# A nanobody against a zinc-binding dehydrogenase, mutation by mutation

The surface this nanobody covers is a largely hydrophobic patch of helices, bordered by loops and charged side chains. It belongs to a zinc-binding dehydrogenase from Enterobacteriaceae. The structures and binding effects described here may be plausible, but all are computed, not measured.

The target, possibly a single domain of the enzyme: ECFAIGAHAVRRAEIKAEQNVLVVGAGPIGLATAAIARAKGAHVVVADIDCLRRQHVVDHLAINVFDPTQEGFIAALSEVFGGELACVVLDATGNKASMSHDVNLIRHGGKIVFIGLYIGELVIDDPTFHKKETTLLSS

The starting nanobody: QVQLVESGGGLVRTGGSLRLSCAASGSSLGAGAMKWYRQAPGLQREWIATIDDDGDAYYASSVEGRFTGSRENEETVYLYLNNLEPEDTAVYYCEVFPISSLNPYWGQGTQVTVSS

This is the structural model for those sequences.
Amino acid sequence: ECFAIGAHAVRRAEIKAEQNVLVVGAGPIGLATAAIARAKGAHVVVADIDCLRRQHVVDHLAINVFDPTQEGFIAALSEVFGGELACVVLDATGNKASMSHDVNLIRHGGKIVFIGLYIGELVIDDPTFHKKETTLLSS
Amino acid sequence: QVQLVESGGGLVRTGGSLRLSCAASGSSLGAGAMKWYRQAPGLQREWIATIDDDGDAYYASSVEGRFTGSRENEETVYLYLNNLEPEDTAVYYCEVFPISSLNPYWGQGTQVTVSS
């Protein structure tokens, strides 16, 4: 189930080896997605605000993990990604604030895939969306 | 459990060629990319190539045009090293991250030595 959802998201995003991929949300779907993306050869980073979920990633996966709300997160992400931001963001949170913020985490020409469902309306900063020539997908 | 074996290393002169192989066993998924790294004495491991599950190859700029990767099957990839230079001297390793595993798997490495 979680692996099927993650595999579909990875296919929707057309993830290729050596791409910089950020997975937001370290719940079961997020972790399955991260594992599948890494198996395809991508450079995967995970972000989650919950310290226990981050510790789980540290304990069980060889994947960099960050608190996306901590000061310096974007700089740390860029450092791990070799001076760029994410080619693809896969958001498994279903959280309005997370989903609205993802546009700030991609590189120019990057993709955002919403895996988690948010019941409501999302507001995206349009100037940033346009400047980055963003692709936004649902999965 | 997954086991990786690299082979094909050796001593060659500048300008020479070698074919390295990486054979994986125990992987049930068959969809995993296989990555090549090298480590020269005193340096950190350097990524040099990735061969994905479809056989497409990706290269670091330091080796692009000289090294060619190919996939024989789900368990075996090759890395052809051409126009070798002394700076290519290193232990070459392969790595895989199977979905069914919690840890990456590495081979023991194969030594490549390029003499002038």

Numbering runs sequentially along each chain, not by an antibody scheme. Each mutant is made from, and compared with, the best design so far, called the template.

## CDR3 and the target's charged side chains

Can I order S101L without worrying about losing binding? Yes, binding is predicted to improve, and this becomes the template. Neither serine nor leucine at this CDR3 position touches the target steadily, so the effect may be indirect. The binder's Glu95 gains a salt bridge to target Arg38 and its Phe97 meets target Ala35, although its Lys35 now sits near the like charge of that arginine.

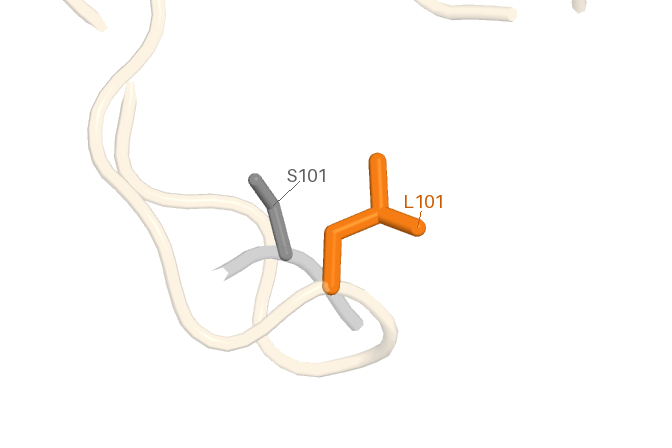
S101L, with the old side chain gray and the new one orange; target residues, blue in close-ups, are too distant to appear here. Here and below, any dashes link polar atoms that lie close in one sampled model; only those that persist from model to model count as bonds in the text.

Does T50L with N103L leave binding intact? No, predicted binding is badly impaired, and no reliable complex emerges. In CDR2, Thr50 hydrogen-bonds to target Glu18, which a leucine side chain cannot do. That may explain the loss, though the CDR3 mutation could contribute.

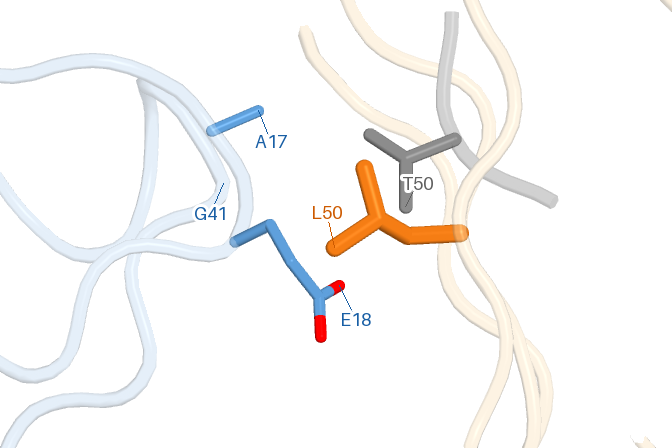
T50L beside target Ala17, Glu18 and Gly41.

With E95D and L102F, does the binder become less sticky? Yes, it is predicted to be far less sticky, with no dependable placement on the target. The shorter aspartate may not reach target Arg38, while phenylalanine may crowd target Phe3 and Leu61, where the binder's Leu102 rests. Either CDR3 mutation could be responsible.

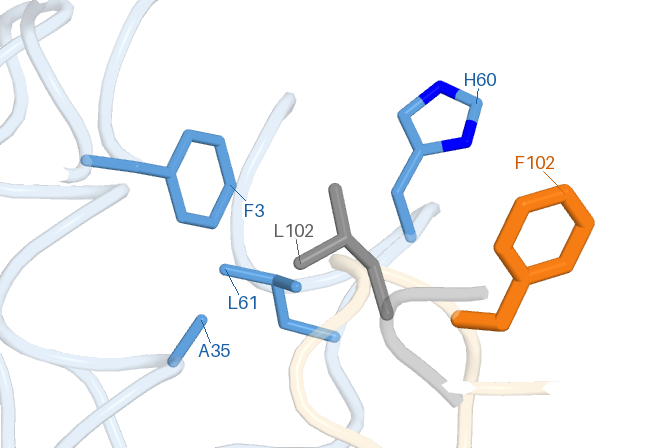
L102F with target Phe3, Ala35, His60 and Leu61.

## Over the target's helices

After I99W, does the binder attach better than before? No, it is expected to attach much less well. Ile99 in CDR3 nestles against target Phe3, Ala35, Ile36 and Ala39, of which tryptophan keeps only Ala39. The binder's Phe97 also loses both alanines, suggesting that the big ring fits poorly and dislodges its neighbor.

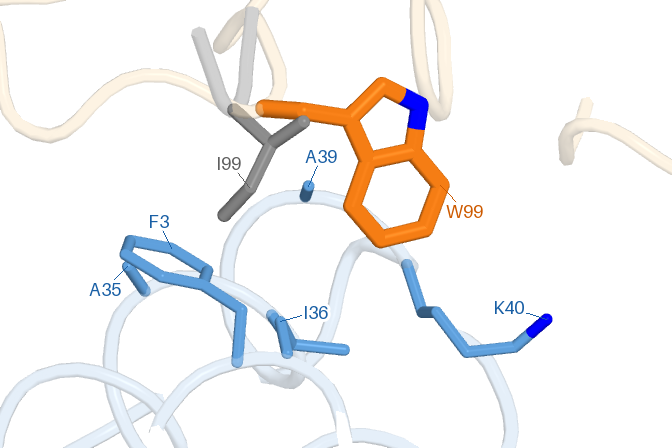
I99W among target Phe3, Ala35, Ile36 and Ala39.

Do G32H and D53M disrupt association with the target? No, modelled association is essentially unaffected, and the template stays. Before and after, CDR1 position 32 only grazes target Ala39, and CDR2 position 53 only brushes target Lys40.

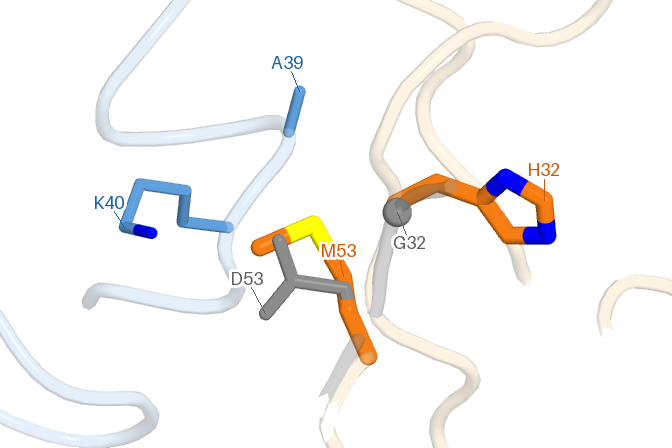
D53M and G32H near target Ala39 and Lys40.

Can I order F97W with N103Y and expect to keep binding? No, predicted binding drops sharply. The binder's Phe97 lies across target Ala35, Arg38 and Ala39, whereas tryptophan holds only Arg38. The salt bridge from binder Glu95 also goes, as does the contact of binder Tyr58 with target Glu18. Position 103 makes no lasting contact either way, so the larger ring at 97 is the likelier cause.

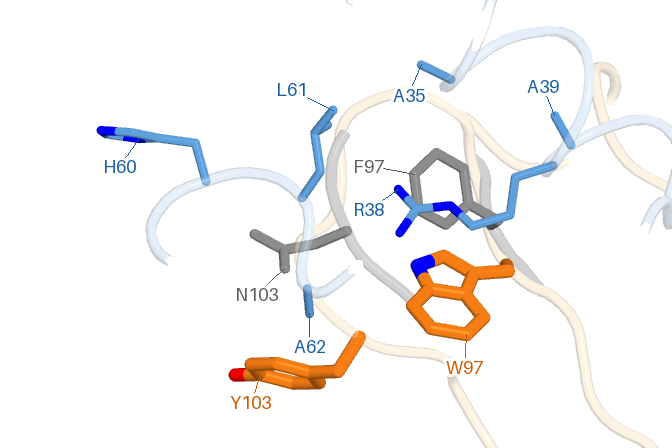
F97W and N103Y with target Ala35, Arg38, Ala39 and Leu61.

## CDR1 and the hydrophobic patch

Does L29S leave binding intact? Yes, it is essentially untouched in the prediction. Neither side chain at this CDR1 position engages the target steadily, and the mutation is not carried forward.

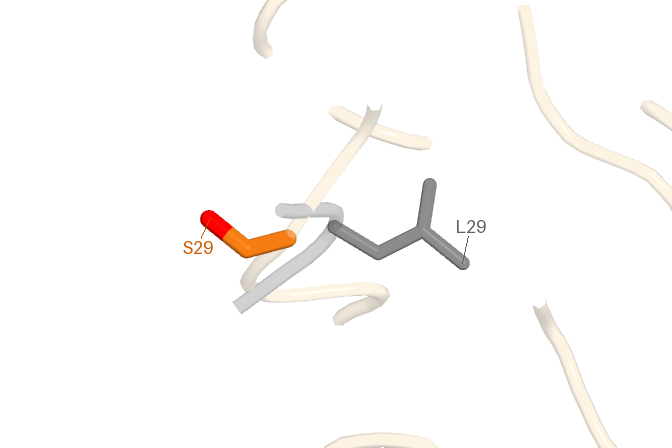
L29S, with no target residue near enough to draw.

With A31Y, I99L and N103S, does the binder become less sticky? No, it is predicted to become stickier, and all three join the template. The binder's Leu99 keeps target Ala35, Ile36 and Ala39 but lets go of Phe3, while its Phe97 gains target Leu61. Binder positions 31 and 103 have no stable contact before or after. Leucine's different branching may help CDR3 settle, but no single mutation can take the credit.

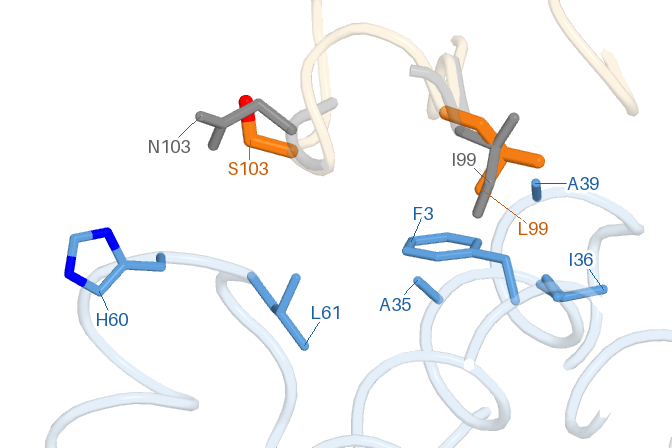
I99L and N103S with target Phe3, Ala35, Ile36, Ala39 and Leu61.

## Around the target's Glu18 and Lys40

After D52I, does the binder attach better? No, it is predicted to attach far less well. Aspartate and isoleucine at this CDR2 position both just skim target Ala17 and Lys40. The binder's Ala33 loses its contact with that lysine, but the contacts hardly explain so large a drop.

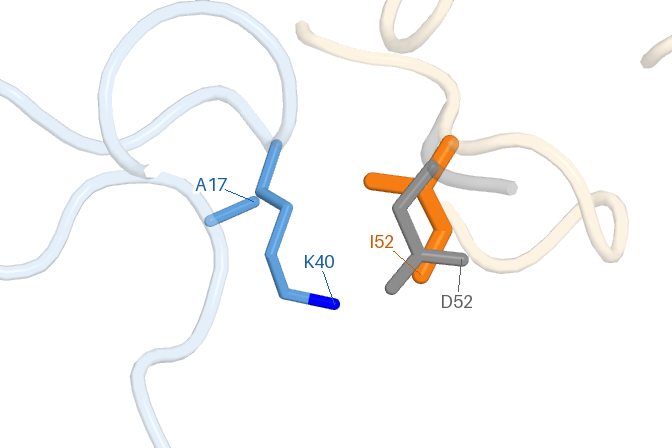
D52I near target Ala17 and Lys40.

Does A33K disrupt the association? Yes, severely in the prediction, which finds no convincing bound arrangement. Ala33 in CDR1 makes a backbone-to-backbone hydrogen bond with target Ala39 and leans on target Lys40. So close an approach probably leaves little room for a long side chain, especially a positive one beside another lysine.

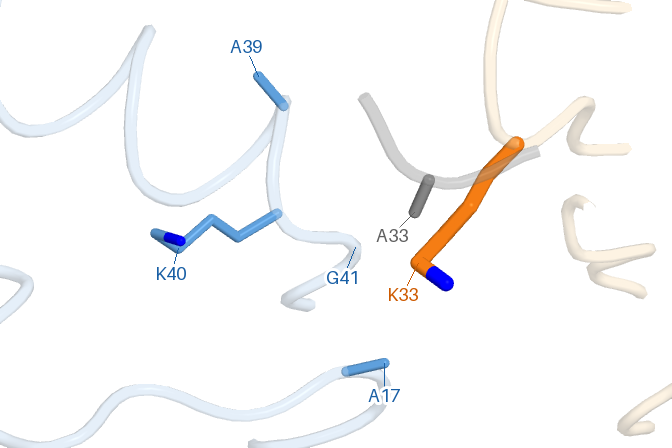
A33K with target Ala17, Ala39, Lys40 and Gly41.

Can I order K35L, T50N and S103N together without losing binding? No, expect a steep fall, with no trustworthy model of the complex. The binder's Lys35 forms a salt bridge with target Glu18 and a hydrogen bond to the backbone of target Gly41, and leucine can make neither. Asparagine at 50 is still polar but may miss threonine's bond to the same glutamate. The three effects cannot be separated.

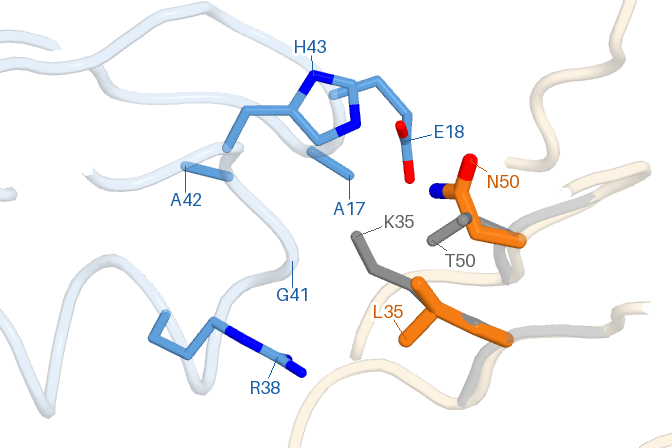
K35L and T50N laid onto the template's pose, by target Glu18, Arg38 and Gly41.

## CDR3 between the target's Arg38 and Leu61

Does F97Y with S103R leave binding intact? Yes, and predicted binding improves, so both enter the template. The binder's Tyr97 retains the ring's contacts with target Arg38, Ala39 and Leu61, gives up Ala35, and adds a hydrogen bond to the Leu61 backbone. Its Arg103, like the serine before it, finds no steady partner. The new hydroxyl is a plausible cause, though it is not tested alone.

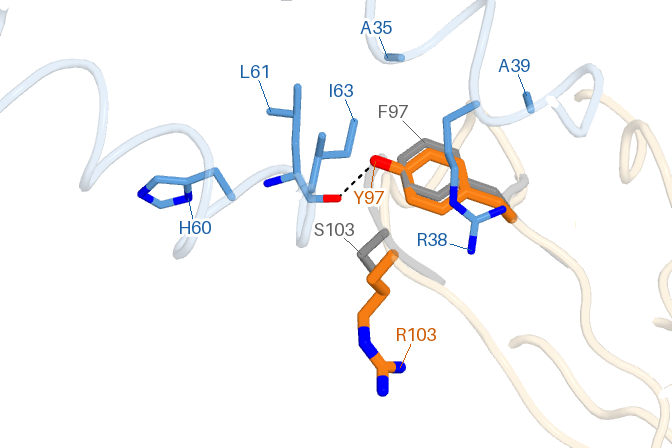
F97Y and S103R with target Ala35, Arg38, Ala39 and Leu61.

With A33M, Y58V and Y97W, does the binder become less sticky? Yes, far less by prediction, and its position on the target becomes uncertain. Methionine may crowd the approach to target Ala39, valine offers less surface to target Ala17 and Glu18, and tryptophan lacks tyrosine's hydroxyl. Any of these could matter.

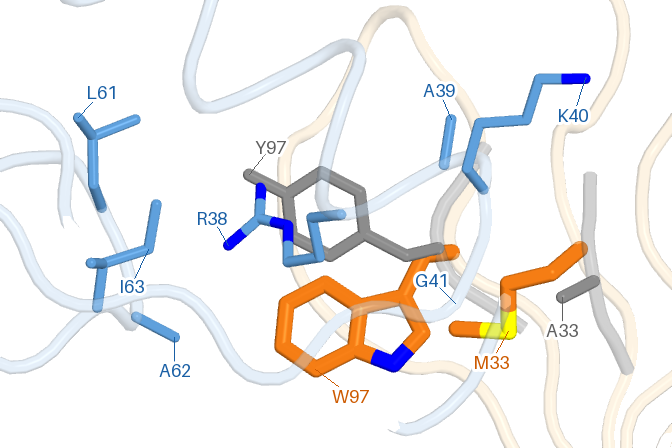
Y97W and A33M with target Arg38, Ala39, Lys40 and Leu61.

After G32P, Y97L and L99I, does the binder attach better? No, computed attachment is much weaker. The binder's Leu97 touches only target Arg38, its Glu95 loses the salt bridge, and its Tyr58 leaves target Glu18. Its Ile99 trades target Ala35 for Phe3, while position 32 still only grazes the surface. New contacts, including a salt bridge from binder Asp53 to target Lys40, apparently cannot compensate.

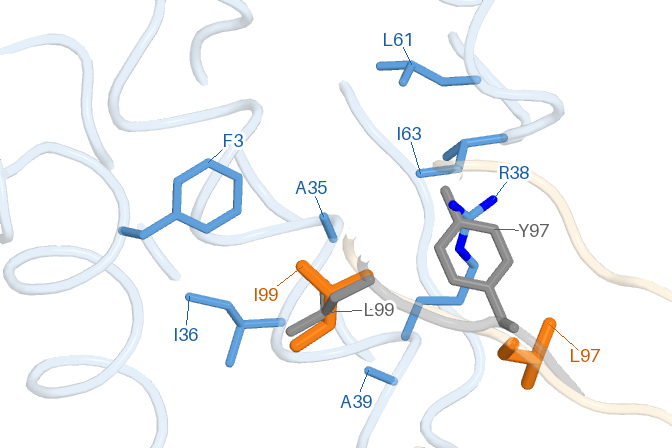
L99I and Y97L with target Phe3, Ile36, Arg38, Ala39 and Leu61.

Does Y97K disrupt the association? Yes, it is predicted to be heavily disrupted. Lysine stays against target Arg38 but loses Ala39 and Leu61, hydrogen bond included. The binder's Glu95 and Tyr58 again part from target Arg38 and Glu18, although its Leu101 reaches target Leu61. This mutant isolates position 97, and suggests that a flexible, positive chain beside an arginine is a poor substitute for the ring.

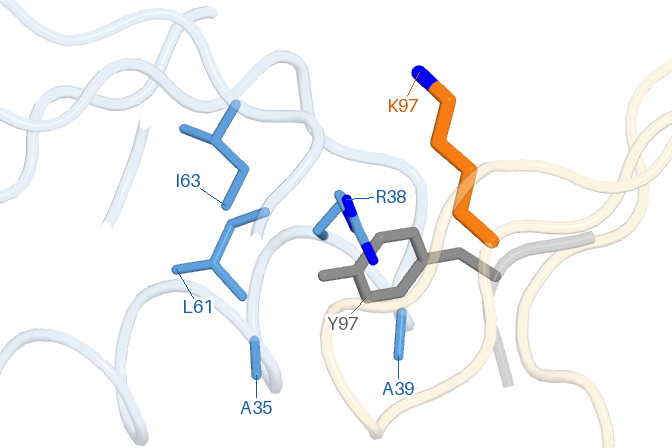
Y97K with target Arg38, Ala39 and Leu61.

Can I order E95L, Y97T and L102I without worrying about binding? No, a large loss is predicted. The binder's Leu95 cannot form the salt bridge, and its Thr97 loses target Ala39 and Leu61. CDR3 appears to rearrange: Thr97 and the backbone of Ile102 hydrogen-bond to target Arg38, and Leu101 meets target Phe3 and Leu61. Meanwhile, binder Ala33 slips off target Lys40, and binder Tyr58 off target Glu18.

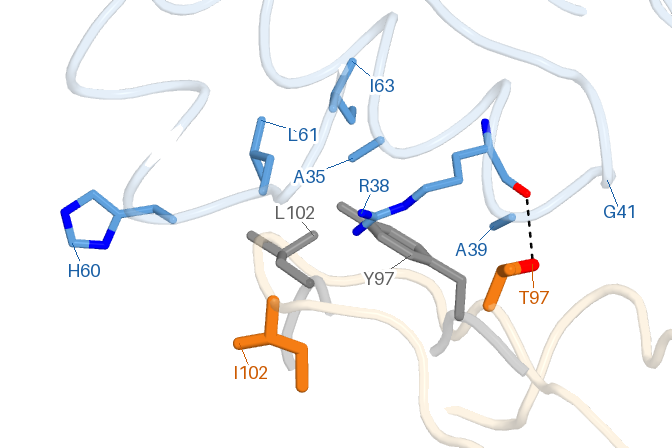
Y97T and L102I with target Ala35, Arg38, Ala39 and Leu61.

## The whole interface

The best design carries A31Y, F97Y, I99L, S101L and N103R relative to the start, and is predicted to bind far better.

Its sequence: QVQLVESGGGLVRTGGSLRLSCAASGSSLGYGAMKWYRQAPGLQREWIATIDDDGDAYYASSVEGRFTGSRENEETVYLYLNNLEPEDTAVYYCEVYPLSLLRPYWGQGTQVTVSS

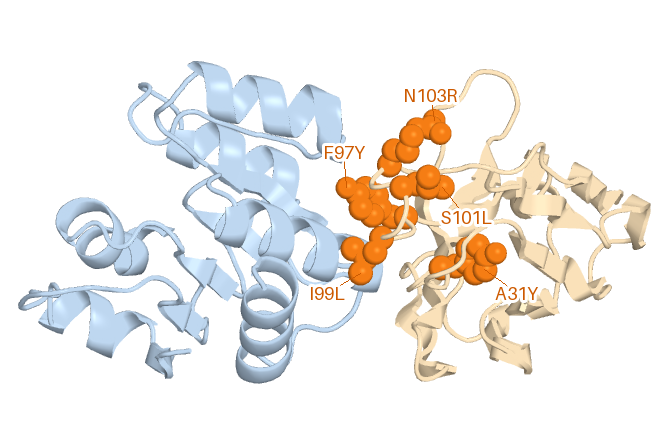
The final complex, with the target pale blue, the binder pale orange and side chains that differ from the start as orange spheres.

The predictions favor a polar grip on target Glu18: a positive Lys35 and hydrogen-bonding Trp47 and Thr50 from the binder, with its Tyr58 packed alongside. They also favor a small residue at binder position 33, where the backbones meet, and keeping the binder's Asp52, for reasons that remain unclear.

In CDR3, they favor glutamate at 95 to pair with target Arg38, a single aromatic ring at 97 (tyrosine in the best design), and a medium-sized aliphatic residue at 99 for the helical patch. Leucine at 101 seems to help indirectly, while binder positions 29, 32 and 53 tolerate some change.

The modelled results argue against tryptophan at 99 and probably at 97, long side chains at 33, losing the ring at 97, and hydrophobic replacements for the polar partners of target Glu18 and Arg38.